How can a small helical protein grip a surface that mixes greasy side chains, backbone groups seeking hydrogen bonds, and charges that prefer water? That is the problem posed by this patch of strands and loops on a PA14 domain-containing protein from Desulfogranum marinum.

Target sequence: MMVDACKKKNMMSIWLIVWCLFFTQSSFAANAASAESLVKITGITPDQRVAEKIVPGLLPLYYLDFFQRDLKKLPQGSSAKYPSFRGEAILELNHTFGRGEVFASGAKQGVGMRLQGYLLFAEPGEYSLQAMSNDGIIMQLDGVQVLSDPKQHSDRLTEMAQVVINHPGWYPVVIEYFQRKGTATLQLLWKTPGSSDVEPIPASAYGHVSSPEKGM

Starting binder, 64 residues: MKKSKSEEKEELKKKKEILKKLFEELSKEFQKFVNSKNSKGSKKERRKYIKQFQIILEELDKLD

Computed backbone of the complex, before any changes:
């Protein structure tokens, strides 16, 4: 009788210990599953023909509107319905404007932008891409959407995107951005294969090709 | 003088439509300006247009 009661007590203690270890592993598994849910973008390619023609920075097309608080309202080019104009190349995306003018737009509010050019991925491997934006951002790399946070919001980070680079070179990029009112922020960040840190994409990685004047 | 709630709502809607039309007409004029070959030296003139757009956008936003 006493030996059986002692065995029950030890079995209950062992069962409780196993239960605690199971709960802690579930917490680790949940965190690991969250990290594994990141979408990997593959199959993008550089434009091999542009390397000798690269000029620093991305080319902006500015728009003046509030876009109904949604970047998906940004037109696909110049539009008489939305006042638009081109500006000087923007050398990098690492800006907190406060309540000031957004880049060289001449406007403190109601600014939309389409930035076009190339990003340099100098090394093959797996990159992580992220943006800090206020308000919305959409980014495409070689025609593939890699970042999207298109609605009105204050300063916040996008989700991280994993991008597999098989061939070093200049990749076509389109970045859409808008700011409605108040403050504005636009930073584009990456983690390169040789780095442990997420850092602003350096100015040396931004480029465009000047359109040759063909008399047309 | 009796203005109903529906009459006040209709007046605000009409004001909003007028402002939208003004914005579109100013946008057409602006596009002609920025597409002209003389616009490169006209940053001051461009800023005058931008200021007018900002005024109209603020008025439209107040009506939302």
């Amino acid at each position: 009788m006493m030996v059986d009661a002692c065995k029950k007590k030890n079995m209950m203690s062992i069962w409780l210990i196993v239960w605690c270890l199971f709960f802690t592993q579930s917490s680790f598994a949940a965190n690991a599953a969250s990290a594994e849910s990141l979408v990997k973008i593959t199959g993008i390619t550089p434009d091999q023909r542009v390397a000798e023609k690269i000029v620093p920075g991305l080319l902006p097309l500015y728009y003046l509107d509030f876009f109904q608080r949604d970047l998906k309202k940004l037109p696909q080019g110049s539009s008489a319905k939305y006042p638009s104009f081109r500006g000087e190349a923007i050398l990098e995306l690492n800006h907190t404007f406060g309540r000031g003018e957004v880049f060289a737009s001449g406007a403190k509010q109601g600014v939309g932008m389409r930035l076009q050019g190339y990003l340099l991925f100098a090394e093959p491997g797996e990159y992580s891409l992220q943006a800090m934006s206020n308000d919305g951002i959409i980014m495409q790399l070689d025609g593939v959407q890699v970042l999207s946070d298109p609605k009105q919001h204050s300063d916040r980070l996008t989700e991280m995107a994993q991008v597999v680079i098989n061939h070093p070179g200049w990749y076509p990029v389109v970045i859409e951005y808008f700011q409605r009112k108040g403050t504005a922020t636009l930073q584009l960040l990456w983690k390169t294969p040789g780095s442990s840190d997420v850092e602003p994409i350096p100015a040396s990685a931004y480029g465009h090709v000047s359109s040759p004047e063909k008399g047309m | 003088m009796k203005k109903s709630k529906s009459e006040e709502k209709e007046e605000l809607k009409k004001k909003k439509e007028i402002l939208k039309k003004l914005f579109e007409e100013l946008s057409k004029e602006f596009q002609k300006f920025v597409n002209s070959k003389n616009s490169k030296g006209s940053k001051k003139e461009r800023r005058k247009y931008i200021k007018q757009f900002q005024i109209i956008l603020e008025e439209l936003d107040k009506l939302d």

All structures and binding outcomes here are computed predictions, not measurements. Every swap is in the binder, and each step is built on and compared with the best design so far.

## Step 1: Positions 34, 53 and 58

Q: What happens with Val34 to Thr, Phe53 to Met and Glu58 to Gln?

A: Predicted affinity falls sharply, so the starting design stays. Val34 rests against target Phe85, which the more polar Thr only grazes. Met53 still meets target Leu64 and Pro83, though without a flat ring, and Gln58 touches target Gln109 without the former hydrogen bond. Any of these could contribute.

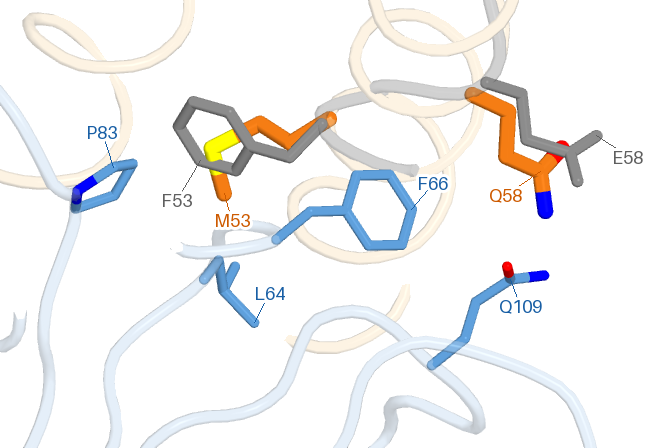
Phe53 to Met and Glu58 to Gln (old side chains gray, new orange) beside target Leu64, Pro83 and Gln109 (blue). Throughout, dashed lines are the polar contacts of just the one model drawn; a bond that most other predictions lack is treated as absent in the text.

## Step 2: Moving the rings

Q: How do Phe23 to Ile, Arg46 to Ser, Phe53 to Tyr and Gln54 to Tyr fare?

A: They are predicted to destabilize the complex greatly and are dropped. The original residues cover target Leu64, Pro83, Phe85 and Gln109. The variant cannot be placed reliably, so its contacts are unknown.

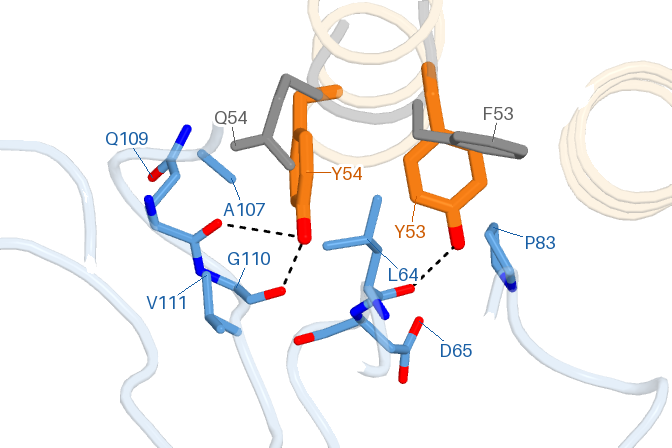
Gln54 to Tyr and Phe53 to Tyr, with target Leu64, Pro83 and Gln109.

## Step 3: Positions 4, 23 and 57

Q: What about Ser4 to Pro, Phe23 to Tyr and Leu57 to Phe?

A: This design is predicted to bind more tightly and becomes the best so far. Tyr23 keeps the ring against target Pro83, while its hydroxyl adds hydrogen bonds to target Asp65 and the Leu64 backbone. Leu57 touches target Asp65 and Phe66; the broader Phe also reaches Leu64, Gln109 and Gly110. Pro4 makes no lasting contact, so the aromatic swaps are the likelier contributors, though neither is tested alone.

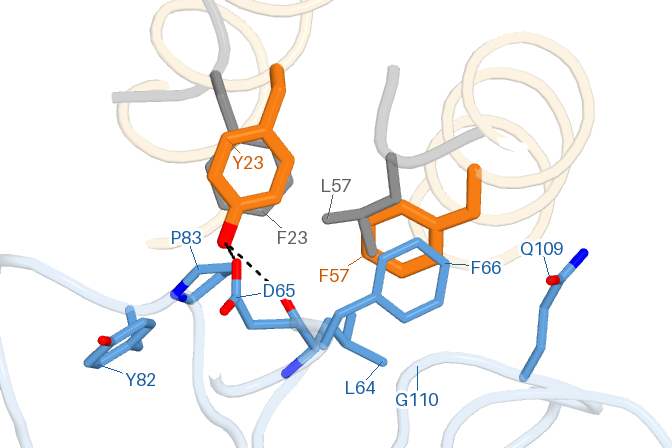
Leu57 to Phe and Phe23 to Tyr, with target Leu64, Asp65, Phe66 and Pro83.

## Step 4: Along the second helix

Q: What follows from Arg47 to Gln, Phe53 to Val and Phe57 to Gln?

A: Binding is predicted to be much weaker, and the swaps are discarded. Position 47 trades its salt bridge with target Glu101 for a hydrogen bond to the Gly106 backbone. Val53 keeps its neighbors with less bulk, while Gln57 loses target Gln109 and Gly110. Burying less nonpolar surface may be part of the cost.

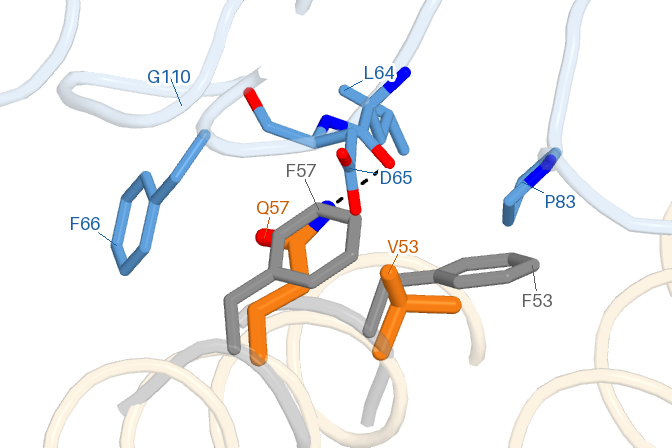
Phe57 to Gln and Phe53 to Val near target Leu64, Phe66 and Pro83, with the old binder overlaid on the new pose.

## Step 5: Size and charge

Q: How does the binder respond to Tyr23 to Arg, Val34 to Ala, Lys43 to Gly and Phe57 to Trp?

A: The set is predicted to be very harmful and is not kept. Arg23 pairs with target Asp65 but leaves Pro83 and the Leu64 backbone. Ala34 scarcely reaches target Phe85, and Gly43 loses the salt bridge to target Glu88. Trp57 retains only target Phe66: a larger ring need not cover more.

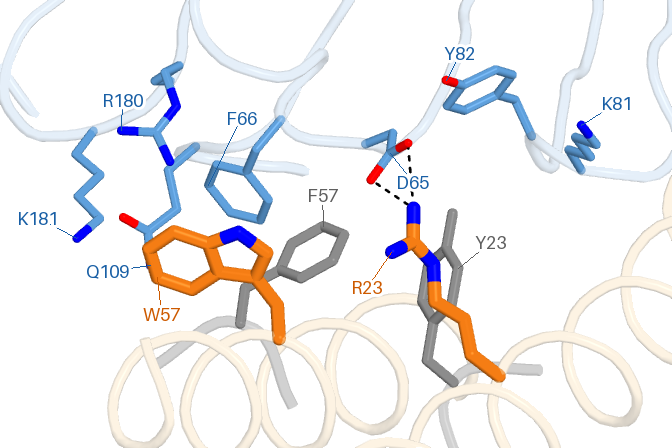
Phe57 to Trp and Tyr23 to Arg, with target Asp65 and Phe66.

## Step 6: Positions 27, 53 and 61

Q: What do Ser27 to Trp, Phe53 to Leu and Asp61 to Glu do?

A: Predicted affinity falls steeply, and they are set aside. Beforehand, Ser27 and Phe53 both touch target Pro83, and Asp61 pairs with target Lys181. Trp might crowd a space suited to Ser, but no dependable pose exists to check this.

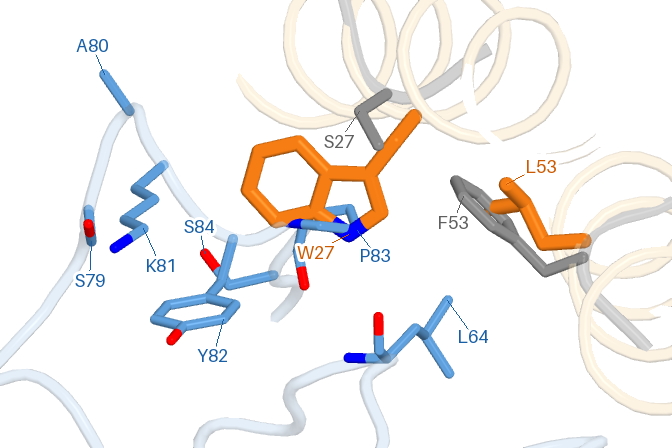
Ser27 to Trp and Phe53 to Leu near target Leu64 and Pro83, with the variant overlaid on the earlier pose.

## Step 7: Relocating acids

Q: What comes of Phe30 to Asp, Gln31 to Leu, Gln54 to Glu and Asp61 to Gln?

A: The variant is predicted to bind far more weakly and is dropped; its placement is uncertain. Phe30 lies on target Leu64, Pro83 and Phe85, probably a costly place for a charge. Leu also cannot reproduce the hydrogen bond from Gln31 to the target's Ser84 backbone.

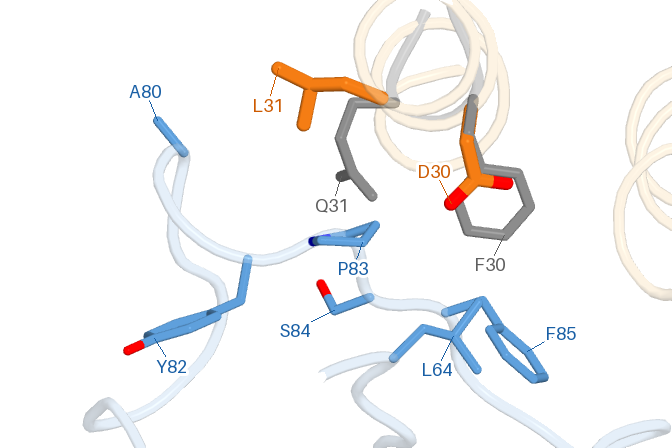
Phe30 to Asp and Gln31 to Leu near target Pro83, Ser84 and Phe85, with the variant overlaid on the earlier pose.

## Step 8: Positions 53, 61 and 64

Q: And Phe53 to Gln, Asp61 to Glu and Asp64 to Gln?

A: They are predicted to destabilize the complex severely and are discarded. No trustworthy pose emerges. Plausible costs are removing the ring from target Leu64 and Pro83 and disturbing the aspartates' salt bridges to target Lys181.

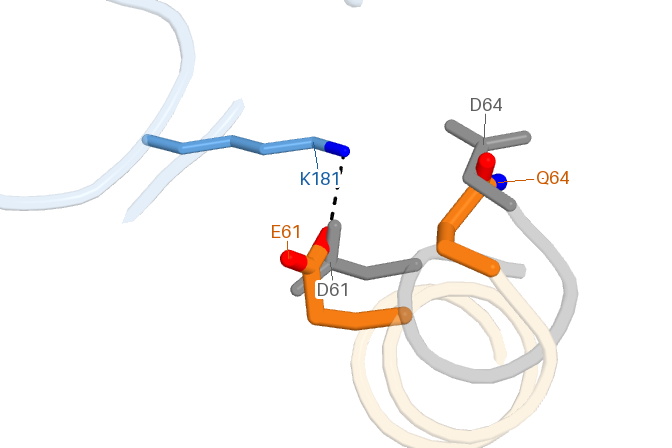
Asp61 to Glu and Asp64 to Gln, with target Lys181.

## Step 9: Larger side chains

Q: How do Phe30 to Tyr, Gln31 to Trp and Gln54 to Trp compare?

A: They are predicted to be highly harmful and are left behind. The glutamines hydrogen-bond to the target backbone at Ser84, Lys108 and Gln109. Bulky rings may not fit there, although the new arrangement is too uncertain to tell.

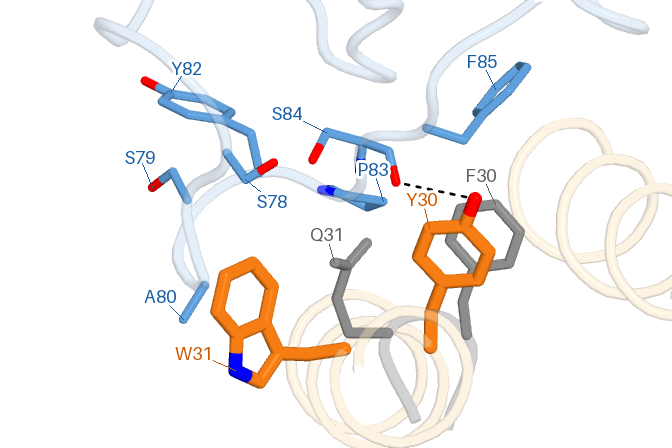
Phe30 to Tyr and Gln31 to Trp, with target Pro83, Ser84 and Phe85.

## Step 10: The N-terminus and position 54

Q: What is the effect of Pro4 to Lys, Ser6 to Asp, Glu8 to Thr and Gln54 to Asn?

A: Predicted affinity is about unchanged, so the step 3 design stays. Positions 4, 6 and 8 never settle against the target. The shorter Asn54 bonds to the target backbone at Gly106 instead of Lys108 and Gln109, apparently an even trade.

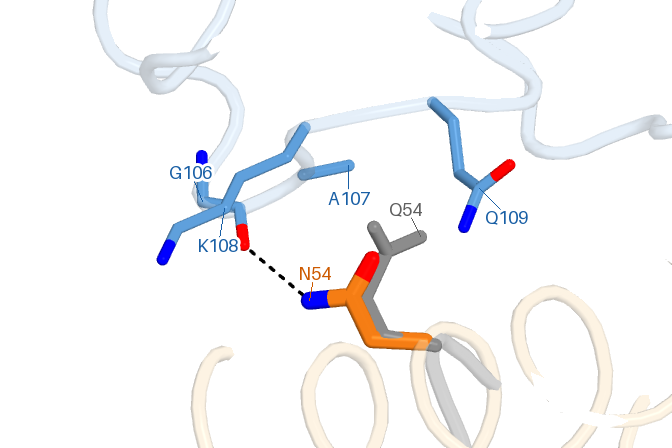
Gln54 to Asn, with target Gly106 through Gln109.

## Step 11: Positions 31, 54 and 57

Q: Where do Gln31 to Glu, Gln54 to His and Phe57 to Leu lead?

A: Predicted affinity falls a long way, and none is kept. Glu31, lacking an amide donor, loses the bond to target Ser84. His54 holds the target backbone at Gln109 but not Lys108, and Leu57 retreats to target Asp65 and Phe66.

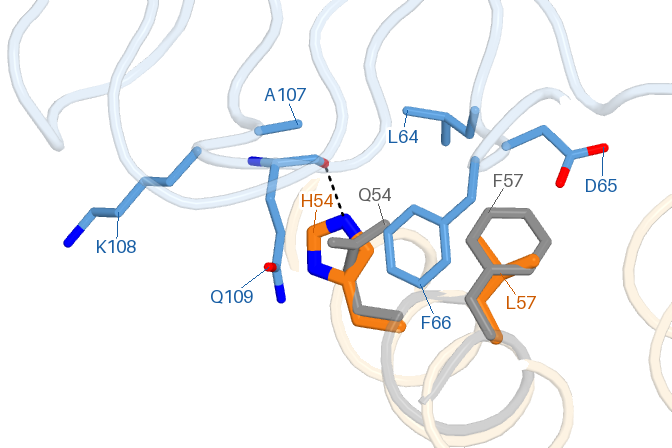
Phe57 to Leu and Gln54 to His near target Phe66 and Gln109, with the old binder overlaid on the new pose.

## Step 12: Positions 4, 47 and 50

Q: What happens with Pro4 to Asp, Arg47 to Tyr and Ile50 to Val?

A: They are predicted to be harmless, with no clear gain, and are not adopted. Tyr47 leans on target Gly106 instead of pairing with Glu101, suggesting that the salt bridge is dispensable. Val50 preserves Ile's contacts and adds target Leu64.

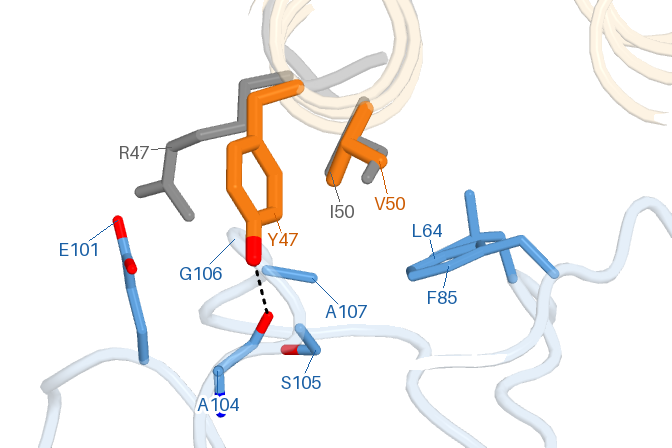
Ile50 to Val and Arg47 to Tyr, with target Phe85, Glu101 and Gly106.

## Step 13: Positions 33, 39, 40 and 54

Q: What about Phe33 to Trp, Ser39 to Gly, Lys40 to Gln and Gln54 to Asn?

A: They are predicted to stabilize the complex, and all are carried forward. The binder's connecting loop now engages target Arg86: Gly39 bonds backbone to backbone, Asn38 adds a backbone hydrogen bond, and Gln40 rests alongside. Glycine's flexibility may permit this approach. Trp33 has no lasting target contact, and Asn54 bonds to the target backbone at Gly106 and Lys108. Since Asn54 also appears in the neutral step 10, the loop is the likelier explanation.

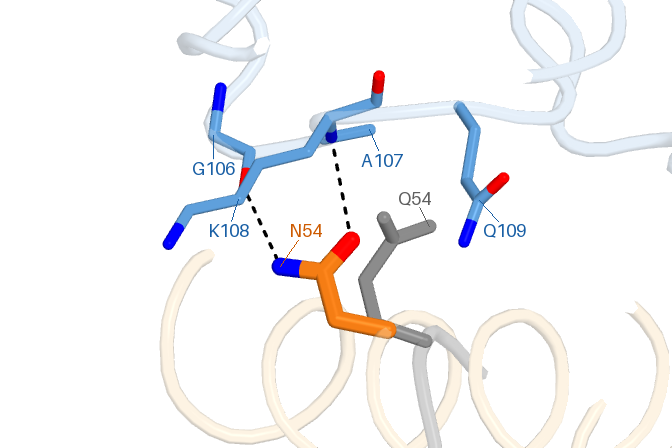
Gln54 to Asn, with target Gly106, Ala107 and Lys108.

## Step 14: Positions 20, 42 and 61

Q: How do Lys20 to Gln, Ser42 to Pro and Asp61 to Ala fare?

A: Predicted affinity holds roughly level, so the step 13 design stays. Gln20 still touches target Phe67, and position 42 remains unengaged. Ala61 gives up the salt bridge to target Lys181 but touches it and Phe66; binder Asp64 may supply enough charge nearby.

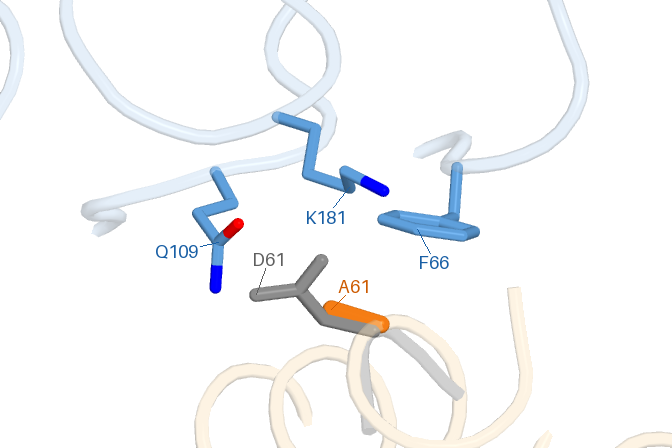
Asp61 to Ala, with target Phe66 and Lys181.

## Step 15: Positions 40, 47 and 53

Q: What follows from Gln40 to Asn, Arg47 to Tyr and Phe53 to Leu?

A: The variant is predicted to bind much more weakly and is dropped. The loop releases target Arg86, and Leu53 only brushes target Leu64 and Pro83. Tyr47 replaces the salt bridge to target Glu101 with a hydrogen bond. It is tolerated in step 12, so suspicion falls on the other swaps.

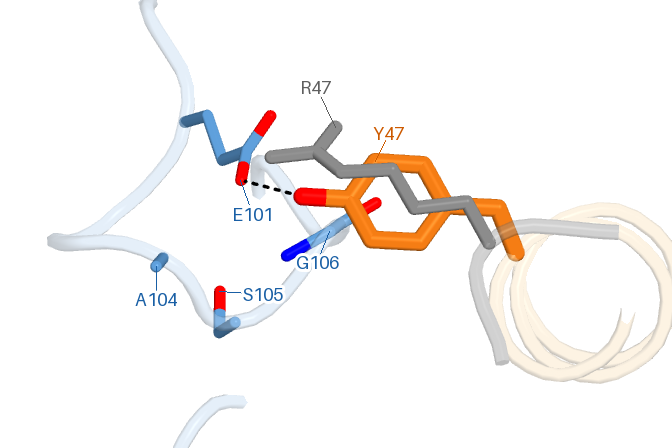
Arg47 to Tyr, with target Glu101 and Gly106.

## What this target wants

The best design overall comes from step 13 and is predicted to bind far more tightly than the start: MKKPKSEEKEELKKKKEILKKLYEELSKEFQKWVNSKNGQGSKKERRKYIKQFNIIFEELDKLD

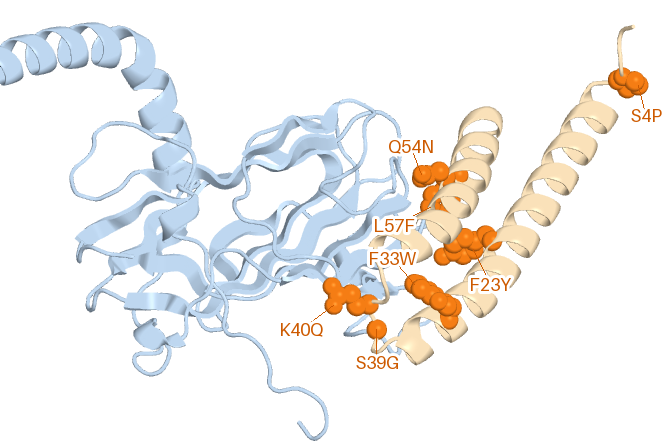
The final complex, with the target pale blue, the binder pale orange and side chains changed from the start as orange spheres.

The predictions favor a nonpolar center, with binder Phe30, Val34, Ile50 and Phe53 covering target Leu64, Pro83 and Phe85, and binder Phe57 spreading across target Phe66 and its neighbors. Around it, they favor hydrogen bonds to the target backbone from Tyr23, Gln31 and an amide at 54, plus a Gly39 and Gln40 loop beside target Arg86. Binder Asp64 meets target Arg69, Arg180 and Lys181, while the binder's charges at 47 and 61 appear replaceable, and Val can serve at 50.

The predictions disfavor replacing Phe53 or Phe57, putting charge at 30 or 31, and placing rings at 27, 31 or 54. Because swaps always come in groups, each of these preferences remains an inference.